The target is an epimerase from Bacillota: MDNYLEEFGKIFIKEVRDRTIDVFDRKTQGLMKSKESQLLFERVNKLNDEQKSLISDIIPQIVDLSIHNMLCLFEEHDEFQIIVGGENIADISDGLSGELYTSDGWIEKFSEQRY

The starting binder is an antibody Fv: VH: EVQLVESGGGLVQPGGSLRLSCAASGFTFDDYGSHWVRQAPGKGLEWVASIFTDTDITSYADSVKGRFTISADTSKNTAYLQMNSLRAEDTAVYYCAREDGDYDDFFDDYFEMQYWGQGTLVTVSS VL: DIQMTQSPSSLSASVGDRVTITCRASQSIYSSLAWYQQKPGKAPKLLIYSASKLSSGVPSRFSGSRSGTDFTLTISSLQPEDFATYYCQQDGYIHSTFGQGTKVEIK

A model of the two together, with the target as the first chain:
């Protein structure tokens, strides 16, 4: 069964949402080698556990707001399209941004990260 | 033209010390990662140590941690590997390598080893 | 540390063959993988960075791809100068690691 909406959603959640959360978590834990990642780690490492937990809670909220706004862009601007299997996924969805959060939505179905 | 030239290899007894140097020329940027990678005779590549010159952050493979020290003198465009308490299994050709140092990319890590020296042989034998 | 498991350890092929080499990461490294070619007595040469991007001057017969933690180097039509040992490297973590290498030999 080829569900282009679900195909996109699965890859989008894994390669954008989960990847961003995971990479940023690694940056705040000192596991990444870029200069800016190590400078960030030095600042985060000075925080107490409650402050680190707050940082951990905020990260997915920023990511989810960002990807929601991106999907709204493709809903609201016909001149930009995501084509999967020859289909514009904005046309086959009742609302792309809604695909994230519904009870059968992409985050619940596909994410391995906190939400 | 970018060049990396290693020096300081040689024959040393177990428990001895050597200091390797990696002289760089032709770079237009001072912020970079400098790396040592070794290859035992007939074996594959093994990463040994890295330094990021702007922050002096260092990292080491478990096999060398506590025995080897990487450092850099950016005024001389030279990286060093101080090797102490040498063992027979440290016998290898030691390469220095460097990624392109024209970026510090928070969003994408460009730390692939674009530039390599010719290698210097270290032999640890009694 | 992230272990990179490379396969096969060696292969024999003829000029013109399509050659595929694989590398598997023990954890997710996303696209932070490079491929190197090494000929006897020479330093490694970067072929592919960021899993799929060709380094400058590398022939287009070389390509890289990623599926999850599985990475593939493909040589679409093997040339005489391609007989060498190939290594993958994860380069996104502060502790870098190489695969064991794949020797491509003339059949």
């Amino acid at each position: 069964m080829d569900n282009y909406l679900e195909e996109f959603g699965k890859i989008f959640i894994k390669e954008v949402r989960d990847r961003t959360i995971d990479v940023f978590d690694r940056k705040t834990q000192g596991l990444m080698k870029s200069k800016e990642s190590q400078l960030l780690f030095e600042r985060v490492n000075k925080l107490n556990d409650e402050q680190k937990s707050l940082i951990s809670d905020i990260i997915p909220q920023i990511v989810d707001l960002s990807i929601h706004n991106m999907l709204c862009l493709f809903e609201e601007h016909d001149e930009f399209q995501i084509i999967v299997g020859g289909e514009n996924i904005a046309d086959i969805s009742d609302g792309l941004s809604g695909e994230l959060y519904t009870s059968d939505g992409w985050i619940e179905k596909f994410s391995e990260q906190r939400y | 033209e970018v060049q990396l030239v290693e020096s300081g290899g040689g024959l040393v007894q177990p428990g001895g010390s050597l200091r390797l140097s990696c002289a760089a020329s032709g770079f237009t940027f001072d912020d970079y990662g400098s790396h040592w990678v070794r290859q035992a005779p007939g074996k594959g590549l093994e990463w040994v140590a890295s330094i990021f010159t702007d922050t002096d952050i260092t990292s080491y493979a478990d096999s060398v941690k506590g025995r080897f020290t990487i450092s850099a003198d950016t005024s001389k465009n030279t990286a060093y590997l101080q090797m102490n308490s040498l063992r027979a299994e440290d016998t290898a050709v030691y390469y220095c390598a460097r990624e392109d140092g024209d970026y510090d990319d928070f969003f994408d890590d460009y730390f692939e080893m674009q530039y390599w020296g010719q290698g210097t042989l270290v032999t640890v034998s009694s | 540390d992230i272990q990179m498991t490379q396969s096969p350890s060696s292969l024999s092929a003829s000029v013109g063959d399509r050659v595929t080499i694989t590398c598997r990461a023990s954890q997710s490294i996303y696209s932070s993988l490079a491929w190197y070619q090494q000929k006897p007595g020479k330093a490694p040469k970067l072929l592919i960075y960021s899993a799929s991007k060709l380094s400058s001057g590398v022939p287009s017969r070389f390509s890289g791809s990623r599926s999850g933690t599985d990475f593939t180097l493909t040589i679409s039509s093997l040339q005489p100068e391609d007989f060498a040992t190939y290594y993958c490297q994860q380069d996104g973590y502060i502790h870098s690691t190489f695969g064991q290498g794949t020797k491509v030999e003339i059949k």

The site is a largely helical stretch of the target from Lys14 to Gln38, rich in charged side chains and broken by a loop from Gly30 to Ser34. Binder residues are marked heavy or light and numbered sequentially along each chain; unmarked residues are the target's. All structures and binding changes come from a model's predictions for each variant, not from measurement. Each step modifies the parent sequence, the best design so far.

## Step 1

What follows from changing heavy phenylalanine 106 to proline and heavy aspartate 109 to glutamate?

Prediction: Binding improves, and this becomes the parent sequence. Heavy Asp109 only grazes Met32 and Ser34, whereas the longer glutamate forms a salt bridge with Arg19. That may outweigh the contacts with Phe24 and Lys27 lost at heavy 106, where proline still rests against Glu36.

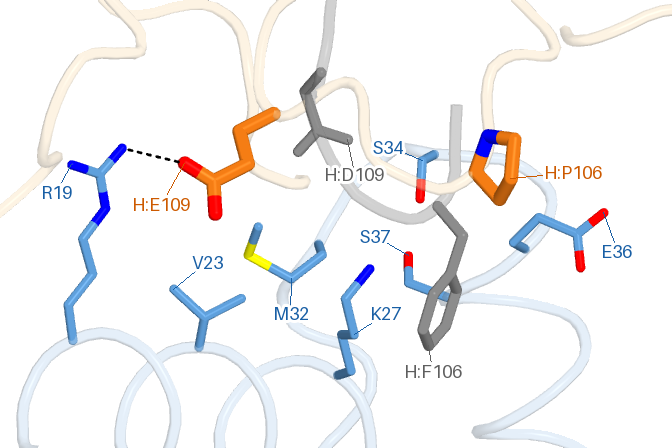
Heavy phenylalanine 106 to proline and aspartate 109 to glutamate near Arg19, Lys27 and Glu36, with old side chains gray, new ones orange and target residues blue. In every panel, a dashed line is a polar contact in that particular model; the description keeps to bonds found in a majority of the models.

## Step 2

What about heavy aspartate 54 to asparagine with light tyrosine 93 to aspartate?

Prediction: The variant binds much more weakly. Neutral heavy Asn54 loses the salt bridge to Lys35. Light Asp93, despite its complementary charge, gives up the tyrosine's hydrogen bond and packing with Arg26, and the binder shifts.

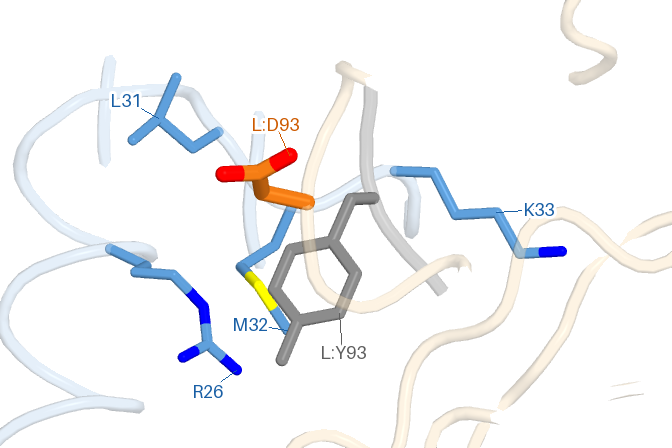
Light tyrosine 93 to aspartate near Arg26, Leu31 and Met32.

## Step 3

How do heavy phenylalanine 52 to tyrosine, proline 106 to alanine and glutamate 109 to lysine fare with light tyrosine 30 to alanine?

Prediction: They are highly damaging. The binder sits differently, without light Tyr30's packing on Arg19, Asp22 and Val23 or heavy Glu109's salt bridge. Heavy 52 and 106 also lose packing, so blame cannot be assigned singly.

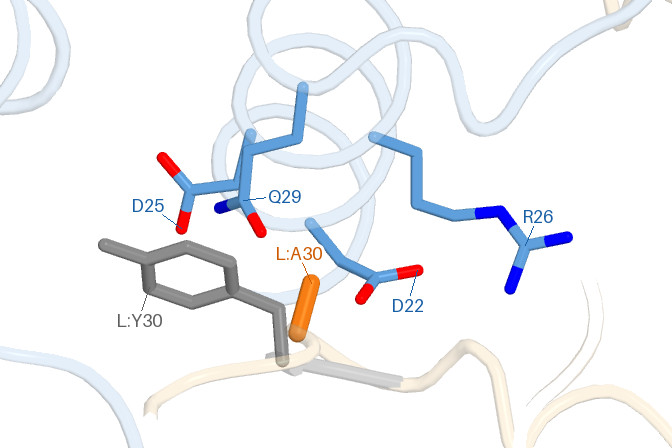
Light tyrosine 30 to alanine near Asp22 and Arg26, with the old binder overlaid on the new pose.

## Step 4

What if heavy phenylalanine 52 becomes arginine, heavy phenylalanine 111 leucine and light tyrosine 93 phenylalanine?

Prediction: Binding is impaired. Heavy Arg52 stops packing on Lys33, possibly through charge repulsion, and heavy Leu111 loses Ser34. Lacking a hydroxyl, light Phe93 packs on Arg26 without the hydrogen bond.

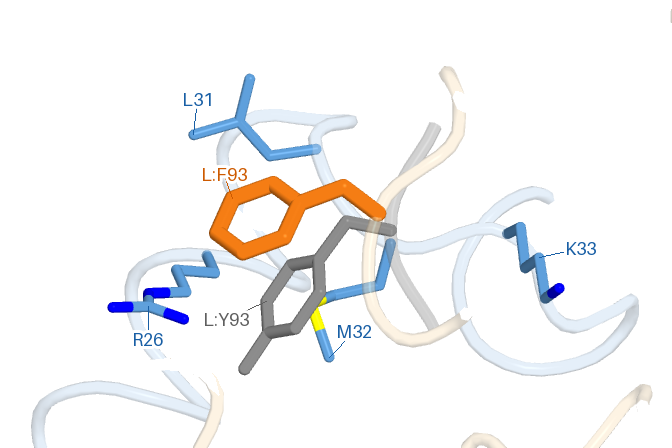
Light tyrosine 93 to phenylalanine near Arg26 and Leu31.

## Step 5

What comes of heavy isoleucine 57 to leucine, with light tyrosine 30 to leucine and serine 96 to threonine?

Prediction: A large loss, with no reliable placement of the binder and so no new contacts to interpret. Light Tyr30 is a plausible cause, since leucine cannot reproduce its hydrogen bond to Asp22.

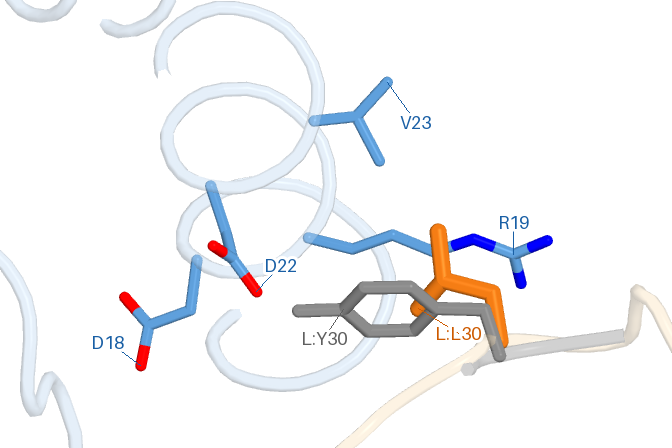
Light tyrosine 30 to leucine near Arg19, Asp22 and Val23, with the variant overlaid on the earlier pose.

## Step 6

How does the design respond to heavy phenylalanine 52 to glutamate, with light serine 28 to glutamine and isoleucine 94 to glutamate?

Prediction: It binds more weakly. Heavy Glu52 still lies against Lys33, but the binder shifts. Light 28 loses its backbone hydrogen bond to Arg26, and light 94 its backbone pairing and packing with Leu31, a nonpolar neighbour that probably suits glutamate poorly.

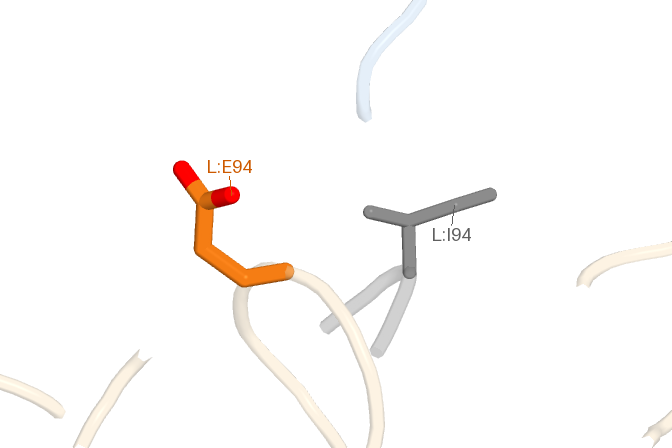
Light isoleucine 94 to glutamate, with the old binder overlaid on the new pose and no target residue close enough to draw.

## Step 7

What happens with heavy phenylalanine 52 to tryptophan, heavy threonine 55 to serine and light histidine 95 to tryptophan?

Prediction: Binding tightens, giving a new parent sequence. Heavy Trp52 keeps a ring against Lys33, heavy Ser55 trades packing for hydrogen bonds to the Lys33 and Lys35 backbone, and light Trp95 brushes Leu31. In the shifted pose, heavy Glu99 pairs with Lys33 and heavy Glu109 with Lys27. The gain belongs to the combination.

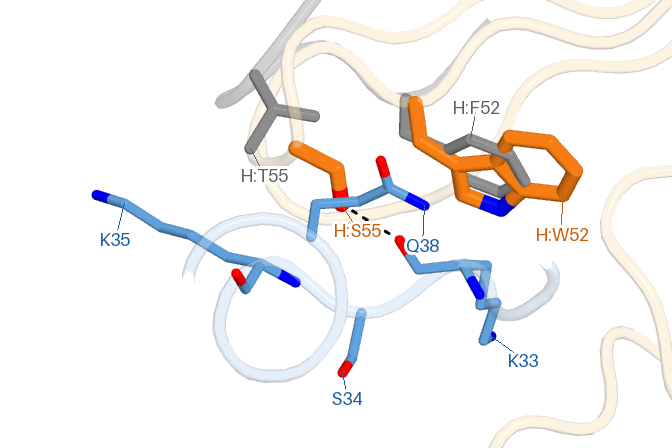
Heavy threonine 55 to serine and phenylalanine 52 to tryptophan near Lys33 and Lys35, with the old binder overlaid on the new pose.

## Step 8

What about heavy aspartate 108 to glutamate, with light serine 55 to alanine, glycine 92 to alanine and tyrosine 93 to threonine?

Prediction: The set is advantageous and is carried forward. Unlike the shorter aspartate, heavy Glu108 reaches Arg19 for a salt bridge and packs on Val23, while the backbones of heavy Pro106 and Phe107 bond to Lys27. These gains may offset light 93 losing Arg26 while keeping Leu31. The alanines make little or no contact.

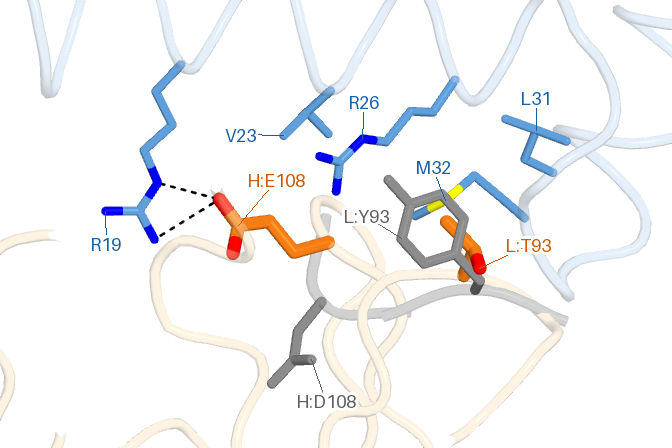
Light tyrosine 93 to threonine and heavy aspartate 108 to glutamate near Arg19, Val23, Arg26 and Leu31.

## Step 9

How do heavy tryptophan 52 to phenylalanine, glutamate 109 to aspartate and tyrosine 110 to threonine fare with light serine 31 to arginine?

Prediction: Binding is severely impaired. Heavy Asp109, apparently too short, loses the Lys27 salt bridge and several hydrogen bonds. Light Arg31 replaces a hydrogen bond to Arg19 with a nearby like charge. Heavy 52 and 110 keep their Lys33 contacts.

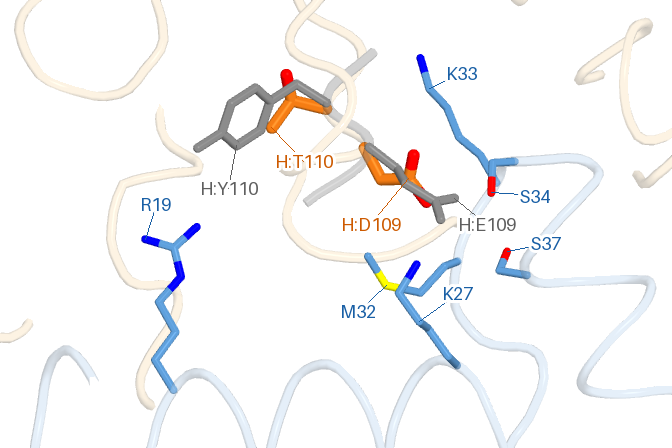
Heavy glutamate 109 to aspartate and tyrosine 110 to threonine near Lys27, Lys33, Ser34 and Ser37.

## Step 10

What follows from heavy aspartate 54 to glutamate, phenylalanine 107 to glutamate and glutamate 109 to serine, plus light threonine 93 to serine?

Prediction: A loss. Heavy Ser109 has no lasting contact. Heavy Glu107 takes over Arg19 and Val23 while heavy Glu108 moves to the target loop, seemingly an incomplete replacement. Heavy 54 stays on Lys35, and light Ser93 bonds to the Leu31 backbone.

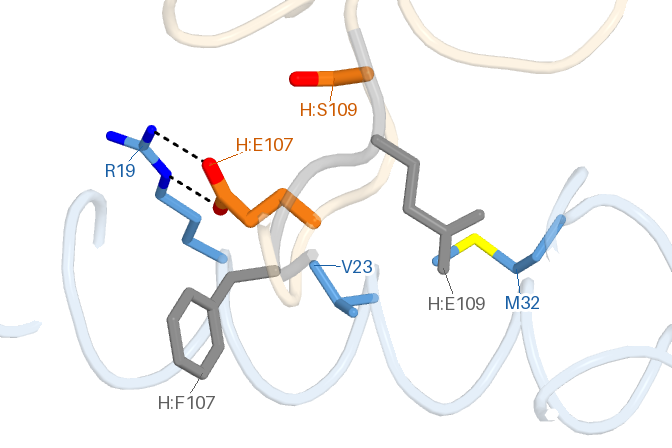
Heavy glutamate 109 to serine and phenylalanine 107 to glutamate near Arg19, Val23 and Met32, with the old binder overlaid on the new pose.

## Step 11

What if heavy glutamate 99 becomes aspartate, glutamate 108 leucine and glutamate 109 aspartate?

Prediction: The variant binds more weakly. The salt bridges these positions make to Lys33, Arg19 and Lys27 all disappear. Aspartate keeps the charge, which suggests that reach matters too.

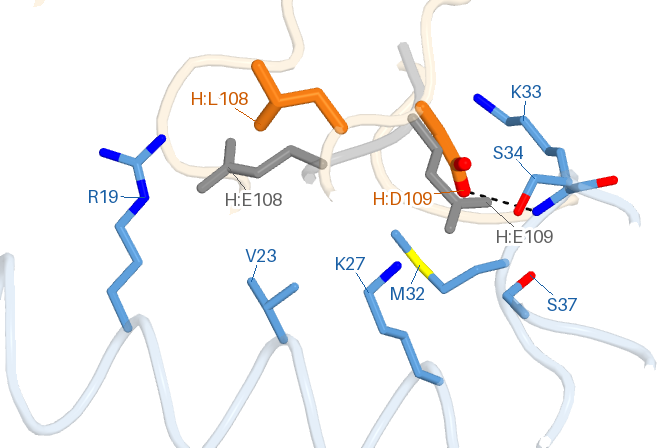
Heavy glutamate 109 to aspartate and glutamate 108 to leucine near Arg19, Val23 and Lys27.

## Step 12

What comes of heavy isoleucine 57 to valine and aspartate 104 to tyrosine?

Prediction: The pair is tolerated, with binding about unchanged, and the parent sequence stays. Heavy Val57 keeps Gln38 but loses Lys33. Heavy Tyr104 packs on Lys33 in place of a salt bridge, perhaps affordable because heavy Glu99 still supplies a countercharge.

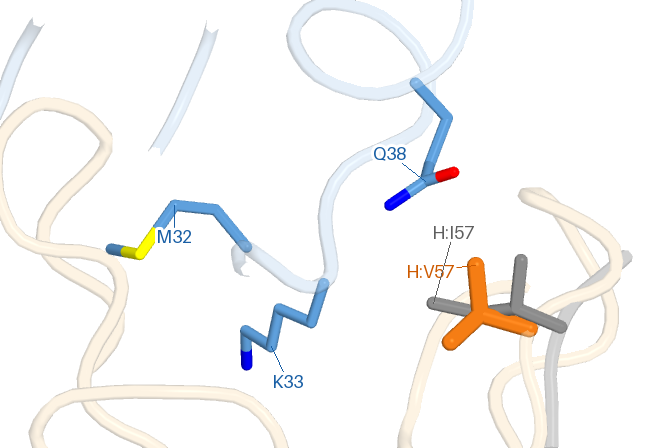
Heavy isoleucine 57 to valine near Lys33 and Gln38.

## Step 13

How about heavy tryptophan 52 to phenylalanine and isoleucine 57 to glutamate, with light serine 28 to valine?

Prediction: The combination is very damaging. Heavy 57 loses Lys33, but heavy 52 and light 28 keep their contacts. Elsewhere, backbone bonds to Lys27 and packing on Val23 vanish. The local changes do not readily explain so large a loss.

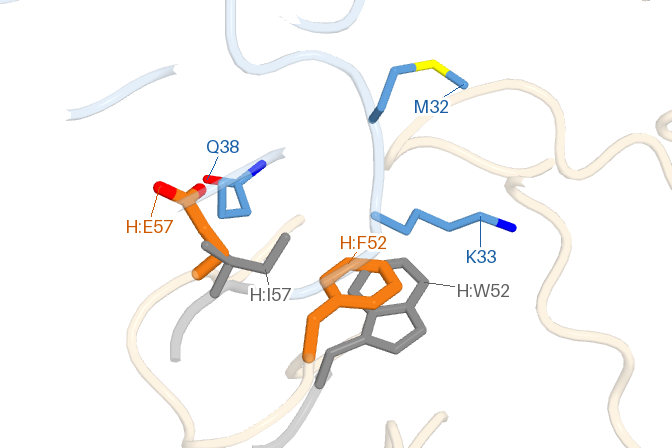
Heavy isoleucine 57 to glutamate and tryptophan 52 to phenylalanine near Lys33 and Gln38.

## Step 14

What happens with heavy aspartate 54 to proline, isoleucine 57 to tyrosine and glutamate 108 to aspartate, plus light tyrosine 30 to leucine?

Prediction: Binding is far weaker, and the binder's position is uncertain. All four original residues touch the target, though replacing light Tyr30 again accompanies a large loss.

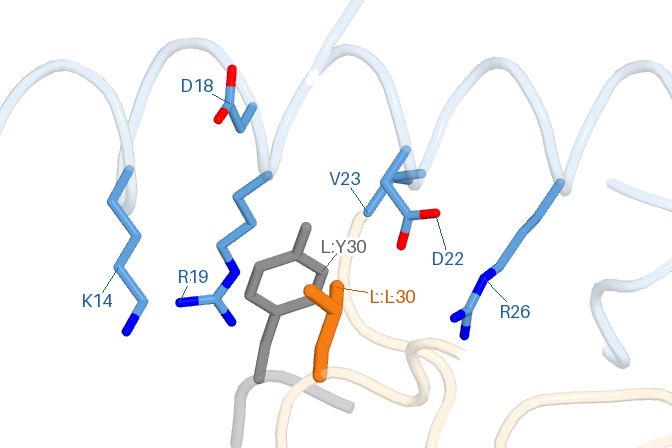
Light tyrosine 30 to leucine near Arg19, Asp22 and Val23.

## Step 15

How do heavy glutamate 99 to serine and light serine 96 to threonine fare?

Prediction: They impair binding. Light 96 has no stable contact before or after, so the likelier cause is heavy 99 losing its salt bridge to Lys33. Backbone bonds to Lys27 also go.

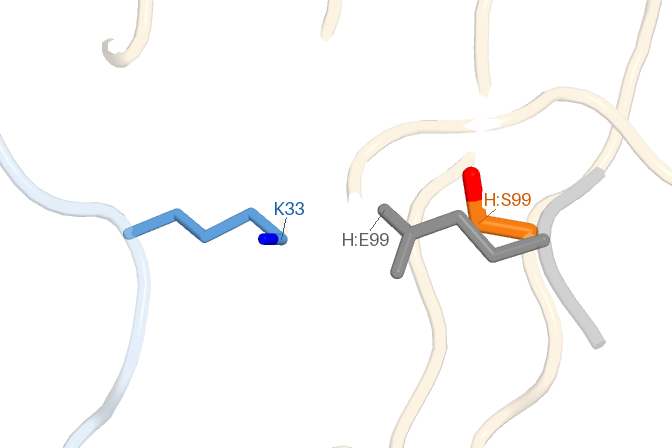
Heavy glutamate 99 to serine near Lys33.

## Step 16

What about heavy aspartate 54 to tyrosine and proline 106 to valine, with light serine 31 to tyrosine and threonine 93 to serine?

Prediction: A large loss. Heavy Tyr54 only skims Lys35, and heavy 106 and 107 release Lys27, perhaps because proline shapes their loop. New hydrogen bonds from light Tyr31 to Glu15 and light Ser93 to the Leu31 backbone apparently cannot compensate.

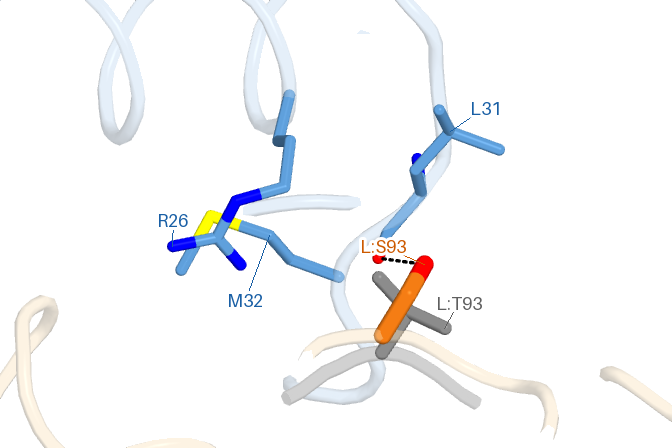
Light threonine 93 to serine near Arg26, Leu31 and Met32.

## Step 17

What follows from heavy isoleucine 57 to threonine, glutamate 108 to aspartate, tyrosine 110 to phenylalanine and phenylalanine 111 to methionine?

Prediction: Binding weakens. Heavy Asp108 loses Arg19 and Val23, heavy Met111 leaves Lys33, and heavy Thr57 retains only glancing contact. Heavy 110 keeps its bond to Lys33, which runs through the backbone.

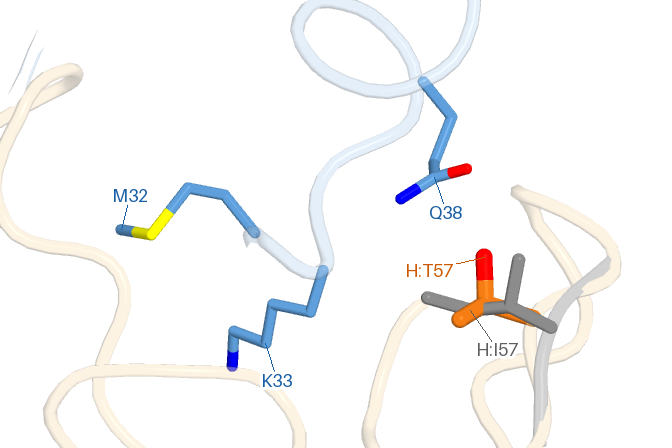
Heavy isoleucine 57 to threonine near Lys33 and Gln38.

## What the target favors

The best design combines steps 1, 7 and 8, and is predicted to bind much more tightly than the start, with a confidently modelled interface: VH: EVQLVESGGGLVQPGGSLRLSCAASGFTFDDYGSHWVRQAPGKGLEWVASIWTDSDITSYADSVKGRFTISADTSKNTAYLQMNSLRAEDTAVYYCAREDGDYDDPFEEYFEMQYWGQGTLVTVSS VL: DIQMTQSPSSLSASVGDRVTITCRASQSIYSSLAWYQQKPGKAPKLLIYSASKLASGVPSRFSGSRSGTDFTLTISSLQPEDFATYYCQQDATIWSTFGQGTKVEIK

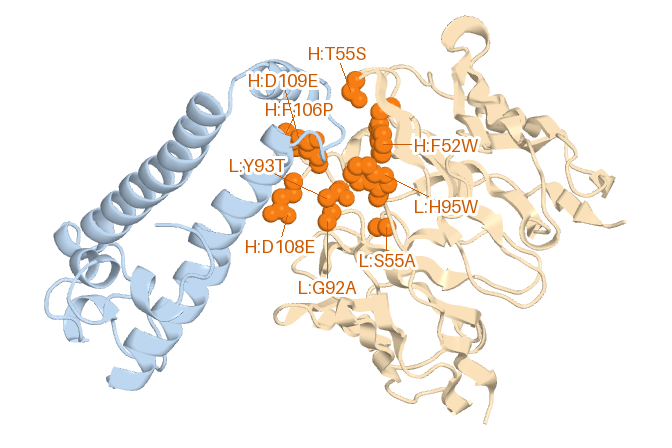
The final complex, with the target pale blue, the binder pale orange and side chains that differ from the start as orange spheres.

The predictions favor long acidic side chains facing the target's basic residues: heavy Glu99 for Lys33, Glu108 for Arg19 and Glu109 for Lys27, the last also hydrogen bonding around Ser34. They favor aromatic rings at heavy 52 and 111 against Lys33, and light Tyr30 across Arg19, Asp22 and Val23. Light Ile94 supplies nonpolar packing on Leu31, heavy Ser55 a small hydroxyl for the target backbone, and heavy Pro106 a backbone bond to Lys27. Heavy 57 accepts valine when paired with tyrosine at heavy 104.

Because substitutions come in groups, these individual roles are inferences. The predictions argue against shortening or neutralizing the three glutamates, replacing light Tyr30, adding positive charge beside Arg19 or Lys33, and placing acids at light 93 or 94 near Leu31.